# Point mutations in a minibinder against a Nocardioides AMIN domain protein

The target was an AMIN domain-containing protein from Nocardioides, and the sequence used may represent a single domain of it.

Target sequence: MTMLQAATEDRIAIHTVKNPAAGQLVEIGAGNRLDVKFTHGLTSSWEVVTRPVNLVPLAVGRASFSFLAFRTDVPVQELVLRRSSGETRTLRVVTQP

The binding site combined hydrophobic side chains with several arginines, spread over β-strands and adjoining loops. The starting design was a helical minibinder of 81 residues.

Starting sequence: SLYRQVARDLKRLAQYIRDMDREEVLKTLSSYLEFVGGDERIRRVFERLMREFKEEKISLRELMEELEKEIEKLEEEEERR

On the target, the strand portion of the site included Gly31, Arg33, Val56, Pro57, Leu58 and Leu68, while the loops contributed Arg51, Val53, Asn54, Phe70 and Arg71, among others. All structures and binding effects described here were computed, and none was measured. Each mutant was made from and compared with the template, meaning the best design up to that point.

## Tyr32Arg

Binder Tyr32, in helix 2, rested against target Val56 and Phe70. Replacing it with arginine was expected to hurt binding severely. The mutant could not be placed reliably on the target, so its contacts were unknown. Exchanging an aromatic ring for a flexible, charged side chain probably left this hydrophobic patch without a suitable partner.

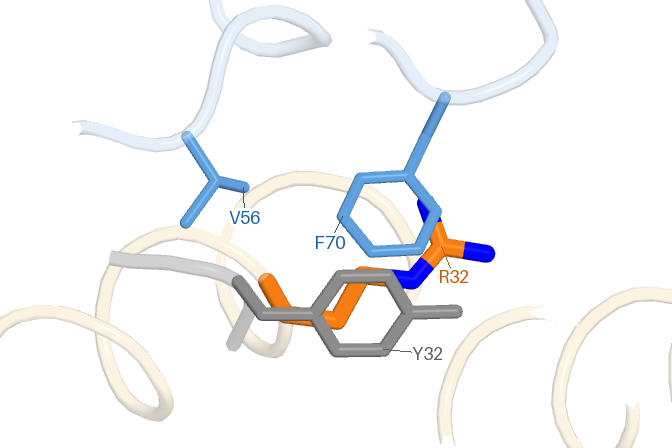
Tyr32Arg is shown with the old side chain in gray, the new one in orange, and target Val56 and Phe70 in blue. Each close-up shows one of several predicted models, with close polar atoms joined by dashes; the text follows the consensus of the predictions, so the two can differ.

## Leu13Phe

In helix 1 of the binder, Leu13 touched target Leu68 and Phe70. Phenylalanine here was expected to hurt greatly, and no dependable model of the complex emerged. Since both side chains are hydrophobic, the likely problem was the size and rigidity of the ring.

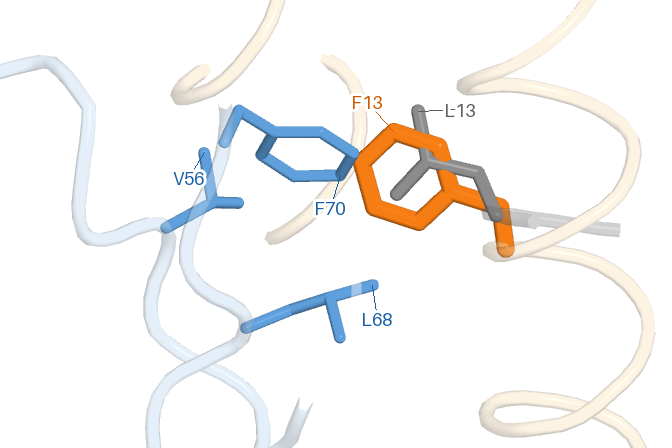
Leu13Phe is shown with target Val56, Leu68 and Phe70.

## Arg12Tyr

Binder Arg12, also in helix 1, hydrogen-bonded to the backbone of target Gly31 and lay against both Gly31 and Leu68. The change to tyrosine was expected to hurt. The ring still met Gly31, but the hydrogen bond and the Leu68 contact were gone. Arginine's reach and hydrogen-bond donors seemed better suited to this exposed backbone.

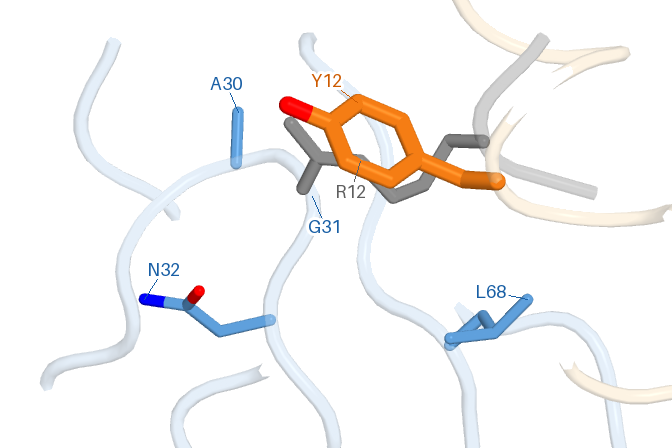
Arg12Tyr appears beside target Ala30, Gly31, Asn32 and Leu68.

## Asp9Tyr

Tyrosine replaced binder Asp9, a helix 1 residue that sat against target Phe70. The mutation was expected to hurt badly, and the model gave no trustworthy bound arrangement. Although two aromatic rings can pair well, there may have been too little room for another beside Phe70.

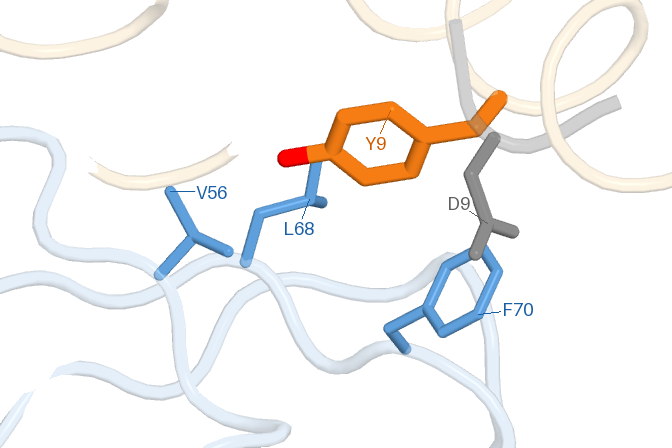
Asp9Tyr is drawn with target Val56, Leu68 and Phe70.

## Arg12Gln

Binder Arg12, with its hydrogen bond to the target Gly31 backbone and its contact with Leu68, was changed to glutamine. This was expected to hurt binding. Glutamine only grazed target Gly31, Leu68 and Phe70 and did not keep the hydrogen bond. Polarity alone was apparently insufficient without arginine's length or charge.

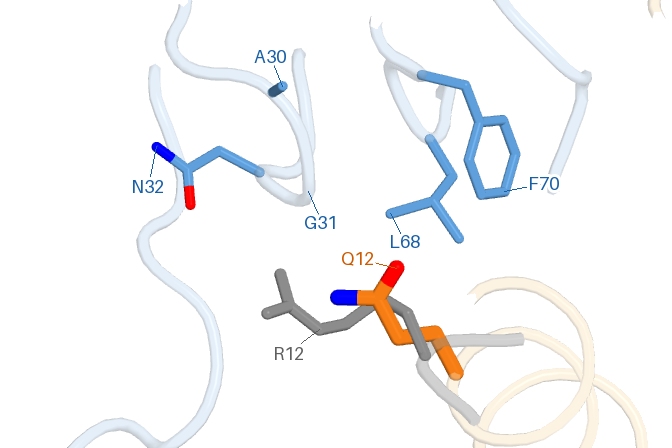
Arg12Gln is shown among target Ala30, Gly31, Asn32, Leu68 and Phe70.

## Leu2Phe

Leu2, near the start of binder helix 1, had no consistent contact with the target. Phenylalanine at this position was expected to help, and the mutant became the template. The new ring made no steady contact either, so the interface did not explain the gain. An effect on the binder's own packing was possible.

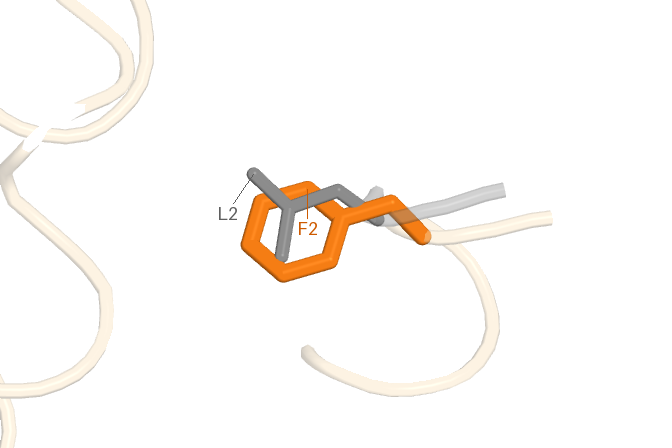
Leu2Phe is shown with no target residue near enough to draw.

## Thr28Ala

Binder Thr28, in helix 2, lightly brushed target Val56 and Pro57. Trimming it to alanine was expected to help, and the mutation joined Leu2Phe in the template.

Alanine touched the same residues just as lightly, but contacts shifted elsewhere. Binder Tyr16 gained a hydrogen bond to the backbone of target Ala13, and binder Ser31 gained one to target Arg51, while binder Arg12 lost contact with target Leu68. Being smaller and more favorable to helices than threonine, alanine may have let the binder settle better on the site.

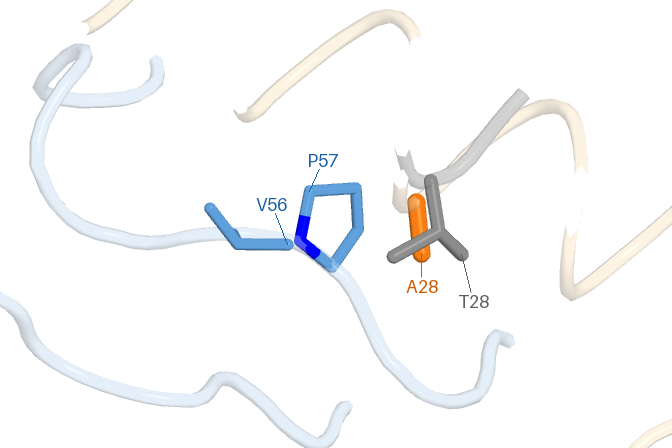
Thr28Ala appears with target Val56 and Pro57.

## Ala28Asn

The binder's new Ala28, in faint contact with target Val56 and Pro57, was changed to asparagine. This was expected to hurt considerably, so alanine stayed. Asparagine pressed against Val56, but binder Arg12 and Tyr16 lost their hydrogen bonds to the backbones of target Arg11 and Ala13, respectively. Alanine's advantage over both threonine and asparagine suggested that a larger polar group here disturbed the fit of helix 1.

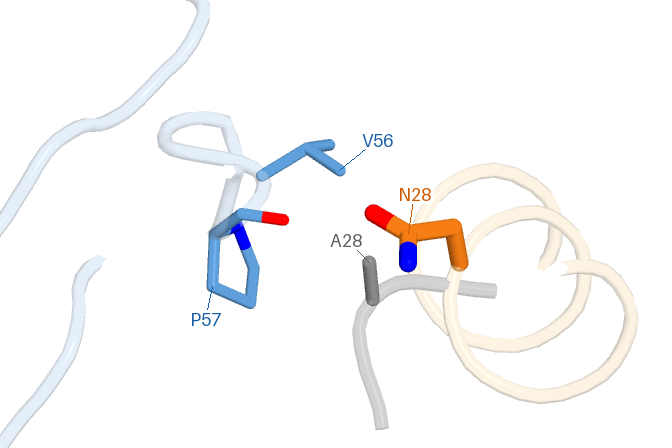
Ala28Asn is drawn beside target Val56 and Pro57.

## Arg12His

In this template, binder Arg12 lay against target Gly31 and hydrogen-bonded to the backbones of target Arg11 and Gly31. Histidine in its place was expected to hurt severely. It still touched Gly31 but made neither hydrogen bond, and the bond between binder Ser31 and target Arg51 also disappeared. Like tyrosine and glutamine, histidine probably could not stand in for a guanidinium group on a long, flexible arm.

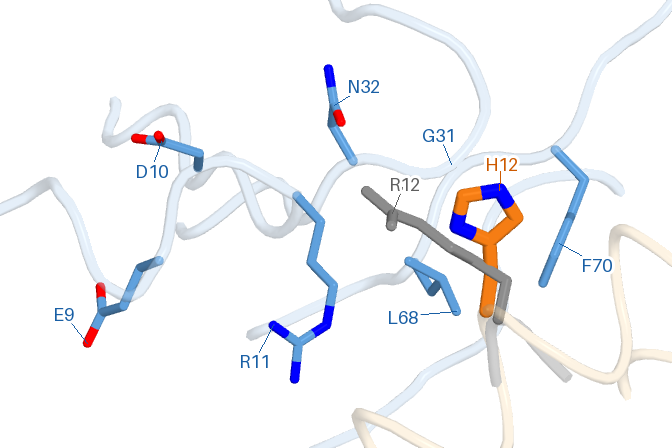
Arg12His is shown with target residues including Asp10, Arg11, Gly31 and Leu68.

## Glu34Lys

Glu34, in binder helix 2, formed a salt bridge with target Arg51. Reversing its charge with lysine was expected to hurt greatly. A positive group now sat close to Arg51, making repulsion and the lost bridge the likely causes. Elsewhere, binder Tyr16 lost its hydrogen bond to target Ala13, while binder Arg12 picked up a contact with target Ile12.

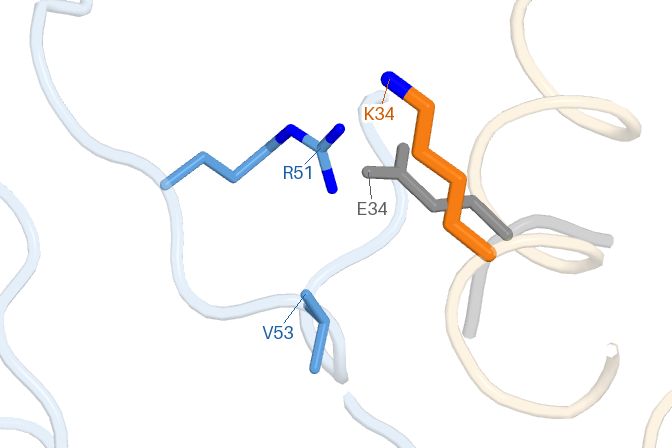
Glu34Lys appears with target Arg51 and Val53.

## Ser31Asp

Binder Ser31, in helix 2, hydrogen-bonded to target Arg51 and touched Pro57. The mutation to aspartate was expected to hurt badly. Aspartate nevertheless formed a salt bridge with Arg51 and kept the Pro57 contact, and binder Arg12 regained target Leu68, so the contacts did not account for the result. One possibility was that partly burying a carboxylate near binder Glu34 cost more than the bridge returned.

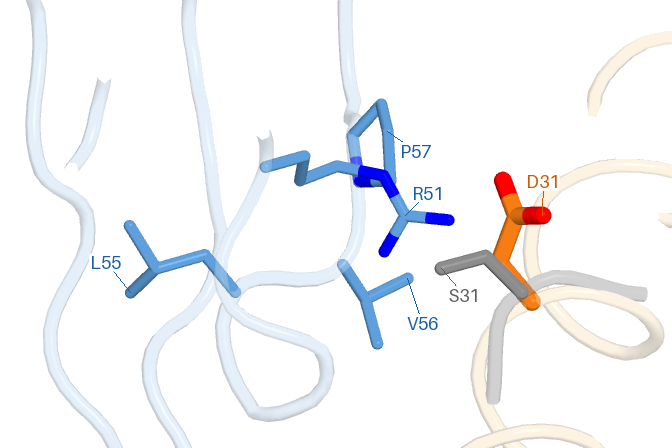
Ser31Asp is drawn with target Arg51, Leu55, Val56 and Pro57.

## Leu13Pro

Proline replaced binder Leu13, which lay against target Leu68 and Phe70. This was expected to hurt severely, and no reliable binding position was found. Proline lacks the backbone NH needed for a helical hydrogen bond, so it probably distorted helix 1 as well as removing leucine's packing surface.

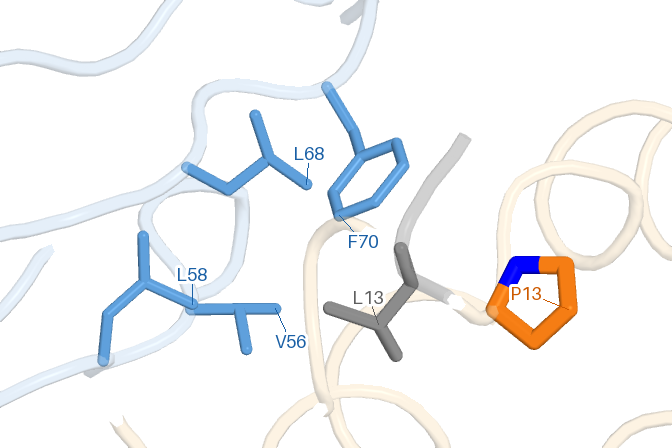
The Leu13Pro mutant is laid onto the earlier design's pose, with target Val56, Leu58, Leu68 and Phe70.

## Phe35Tyr

Binder Phe35, in helix 2, sat against target loop residues Val53, Asn54 and Phe70. Tyrosine here was expected to help, and it was carried forward with Leu2Phe and Thr28Ala.

The ring kept those contacts, added one with target Arg71 and hydrogen-bonded to that residue's backbone. Binder Glu34 also came to rest against target Val53. The added hydroxyl probably supplied a polar anchor at the edge of the patch while preserving the aromatic fit.

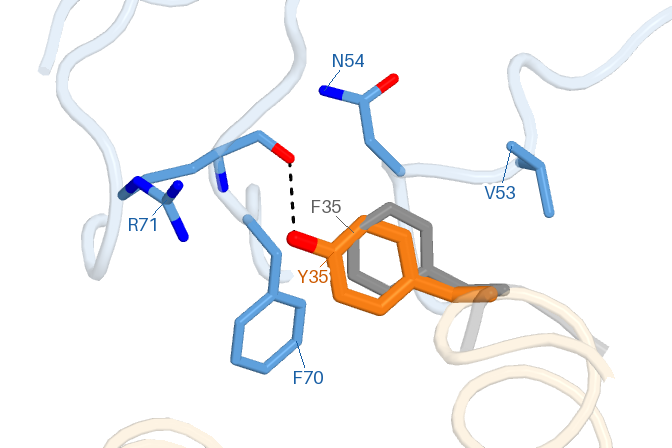
Phe35Tyr is shown with target Val53, Asn54, Phe70 and Arg71.

## Val45Ile

Val45, in binder helix 3, made no lasting contact with the target. Isoleucine was expected to neither help nor hurt, and the template was kept. The new side chain also stayed off the interface, and the binder apparently tolerated its extra carbon.

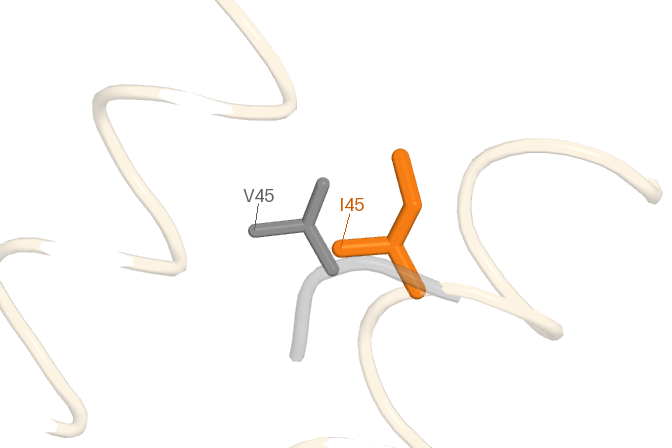
Val45Ile is shown with no target residue within drawing distance.

## Ile71Ala

Binder Ile71, in helix 4, had no regular partner on the target. Shortening it to alanine was expected to hurt. Alanine had no target partner either, and binder Leu13 gained a contact with target Phe70, which left the decline unexplained. Removing a bulky hydrophobic side chain may have loosened the binder's own fold.

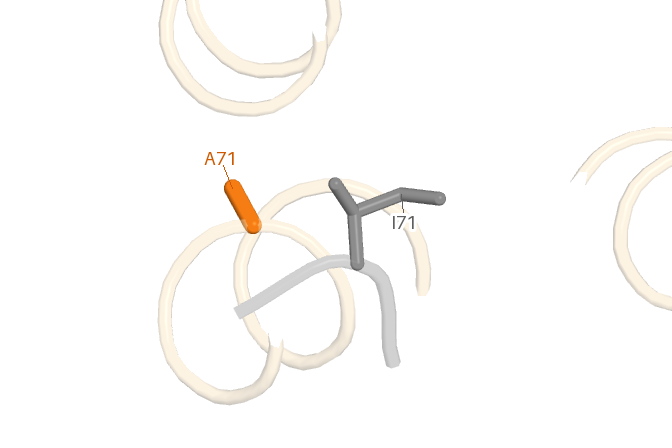
Ile71Ala is shown with the old binder laid onto the new pose and no target residue close enough to draw.

## Glu24Ser

Serine replaced binder Glu24, a helix 2 residue without a stable target contact. Binding was expected to stay about the same, and the mutation was not retained. Serine just skimmed target Leu58, presumably too lightly to matter.

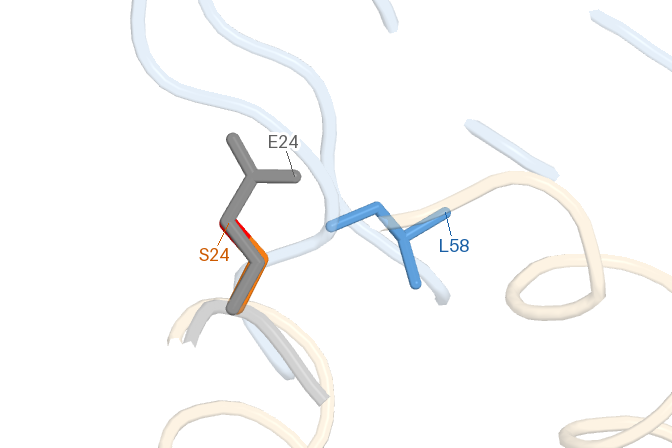
Glu24Ser appears with target Leu58.

## Met20Trp

Met20, in the loop after binder helix 1, leaned on target Leu58. The change to tryptophan was expected to hurt greatly. Tryptophan still touched Leu58, but binder Glu34 lost its contact with target Val53. That small difference hardly explained so large an effect, although the rigid indole may have shifted the binder where flexible methionine had fitted.

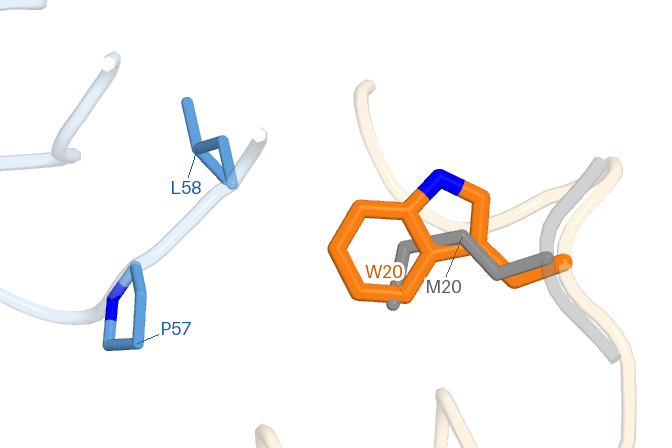
Met20Trp is shown with target Pro57 and Leu58, with the old binder laid onto the new pose.

## Lys11Arg

Binder Lys11 lay in helix 1 but did not steadily engage the target. Arginine at this position was expected to make little difference, so lysine remained. The mutation preserved the positive charge and formed no persistent contact, consistent with a neutral result.

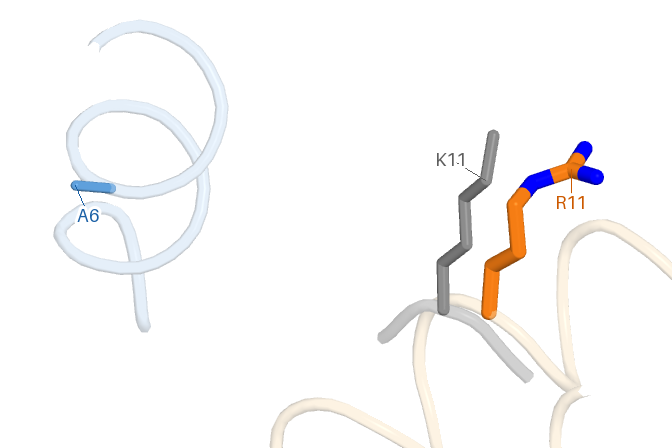
The binder mutation Lys11Arg is drawn with target Ala6.

## Phe53Tyr

Binder Phe53, in helix 3 and without sustained target contact, was changed to tyrosine. The expected binding was essentially unchanged, and the template stood. Unlike the tyrosine at binder position 35, this one found no partner on the target, which was probably why its hydroxyl added nothing.

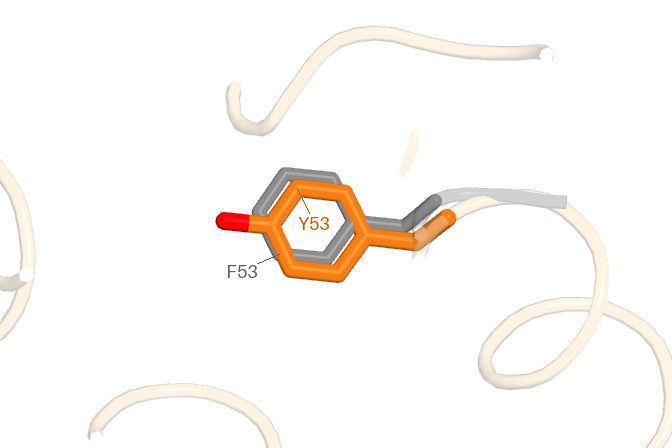
Phe53Tyr is shown with no target residue near enough to include.

## The design with Leu2Phe, Thr28Ala and Phe35Tyr

The best design overall carried Leu2Phe, Thr28Ala and Phe35Tyr. Together, these mutations were expected to help greatly relative to the starting design, and the interface was modelled with confidence.

Final sequence: SFYRQVARDLKRLAQYIRDMDREEVLKALSSYLEYVGGDERIRRVFERLMREFKEEKISLRELMEELEKEIEKLEEEEERR

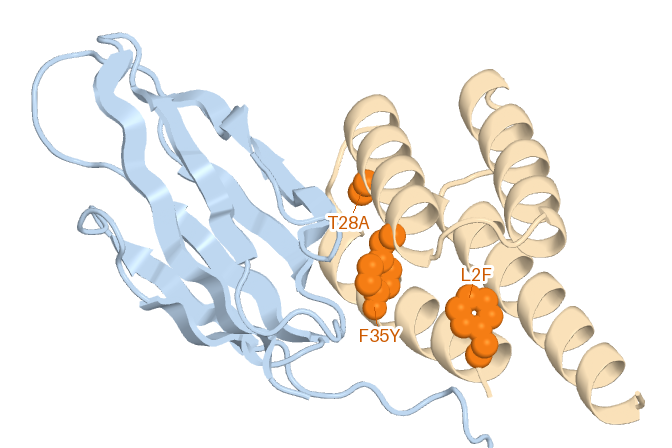
The whole final complex is shown with the target in pale blue, the binder in pale orange, and the side chains changed by Leu2Phe, Thr28Ala and Phe35Tyr as orange spheres.

## What the target wanted from a binder

The predictions favored a close fit of two helices over target Val56, Leu58, Leu68 and Phe70. In the final model, binder Leu13 met target Leu68, binder Tyr32 covered target Val56 and Phe70, binder Asp9 adjoined target Phe70, and binder Met20 reached target Leu58. Among the side chains compared, the preference was for a compact one at position 9, leucine at 13, a flexible hydrophobic one at 20 and an aromatic one at 32. Binder Tyr16 touched target Ile12, Arg33, Leu58 and Leu68 and hydrogen-bonded to the backbones of Ala13 and Gly31, but no alternative to it was tested.

Around this patch, the predictions favored specific polar partners. Arginine at binder position 12 outperformed every replacement tried, although its modelled contacts varied, ending with a salt bridge to target Asp10 and packing against Gly31 and Leu68. On helix 2, the favored residues were an acidic Glu34 opposite target Arg51, Tyr35 reaching the backbone of target Arg71, and small, uncharged Ala28 and Ser31 beside target Val56 and Pro57. Away from the interface, binder Phe2 and Ile71 were preferred for reasons the contacts did not reveal.

The predictions disfavored bulky rings at binder positions 9, 13 and 20, proline at 13, asparagine at 28, and positive charge at 32 or 34. They also disfavored aspartate at 31, even though it formed a salt bridge with the target.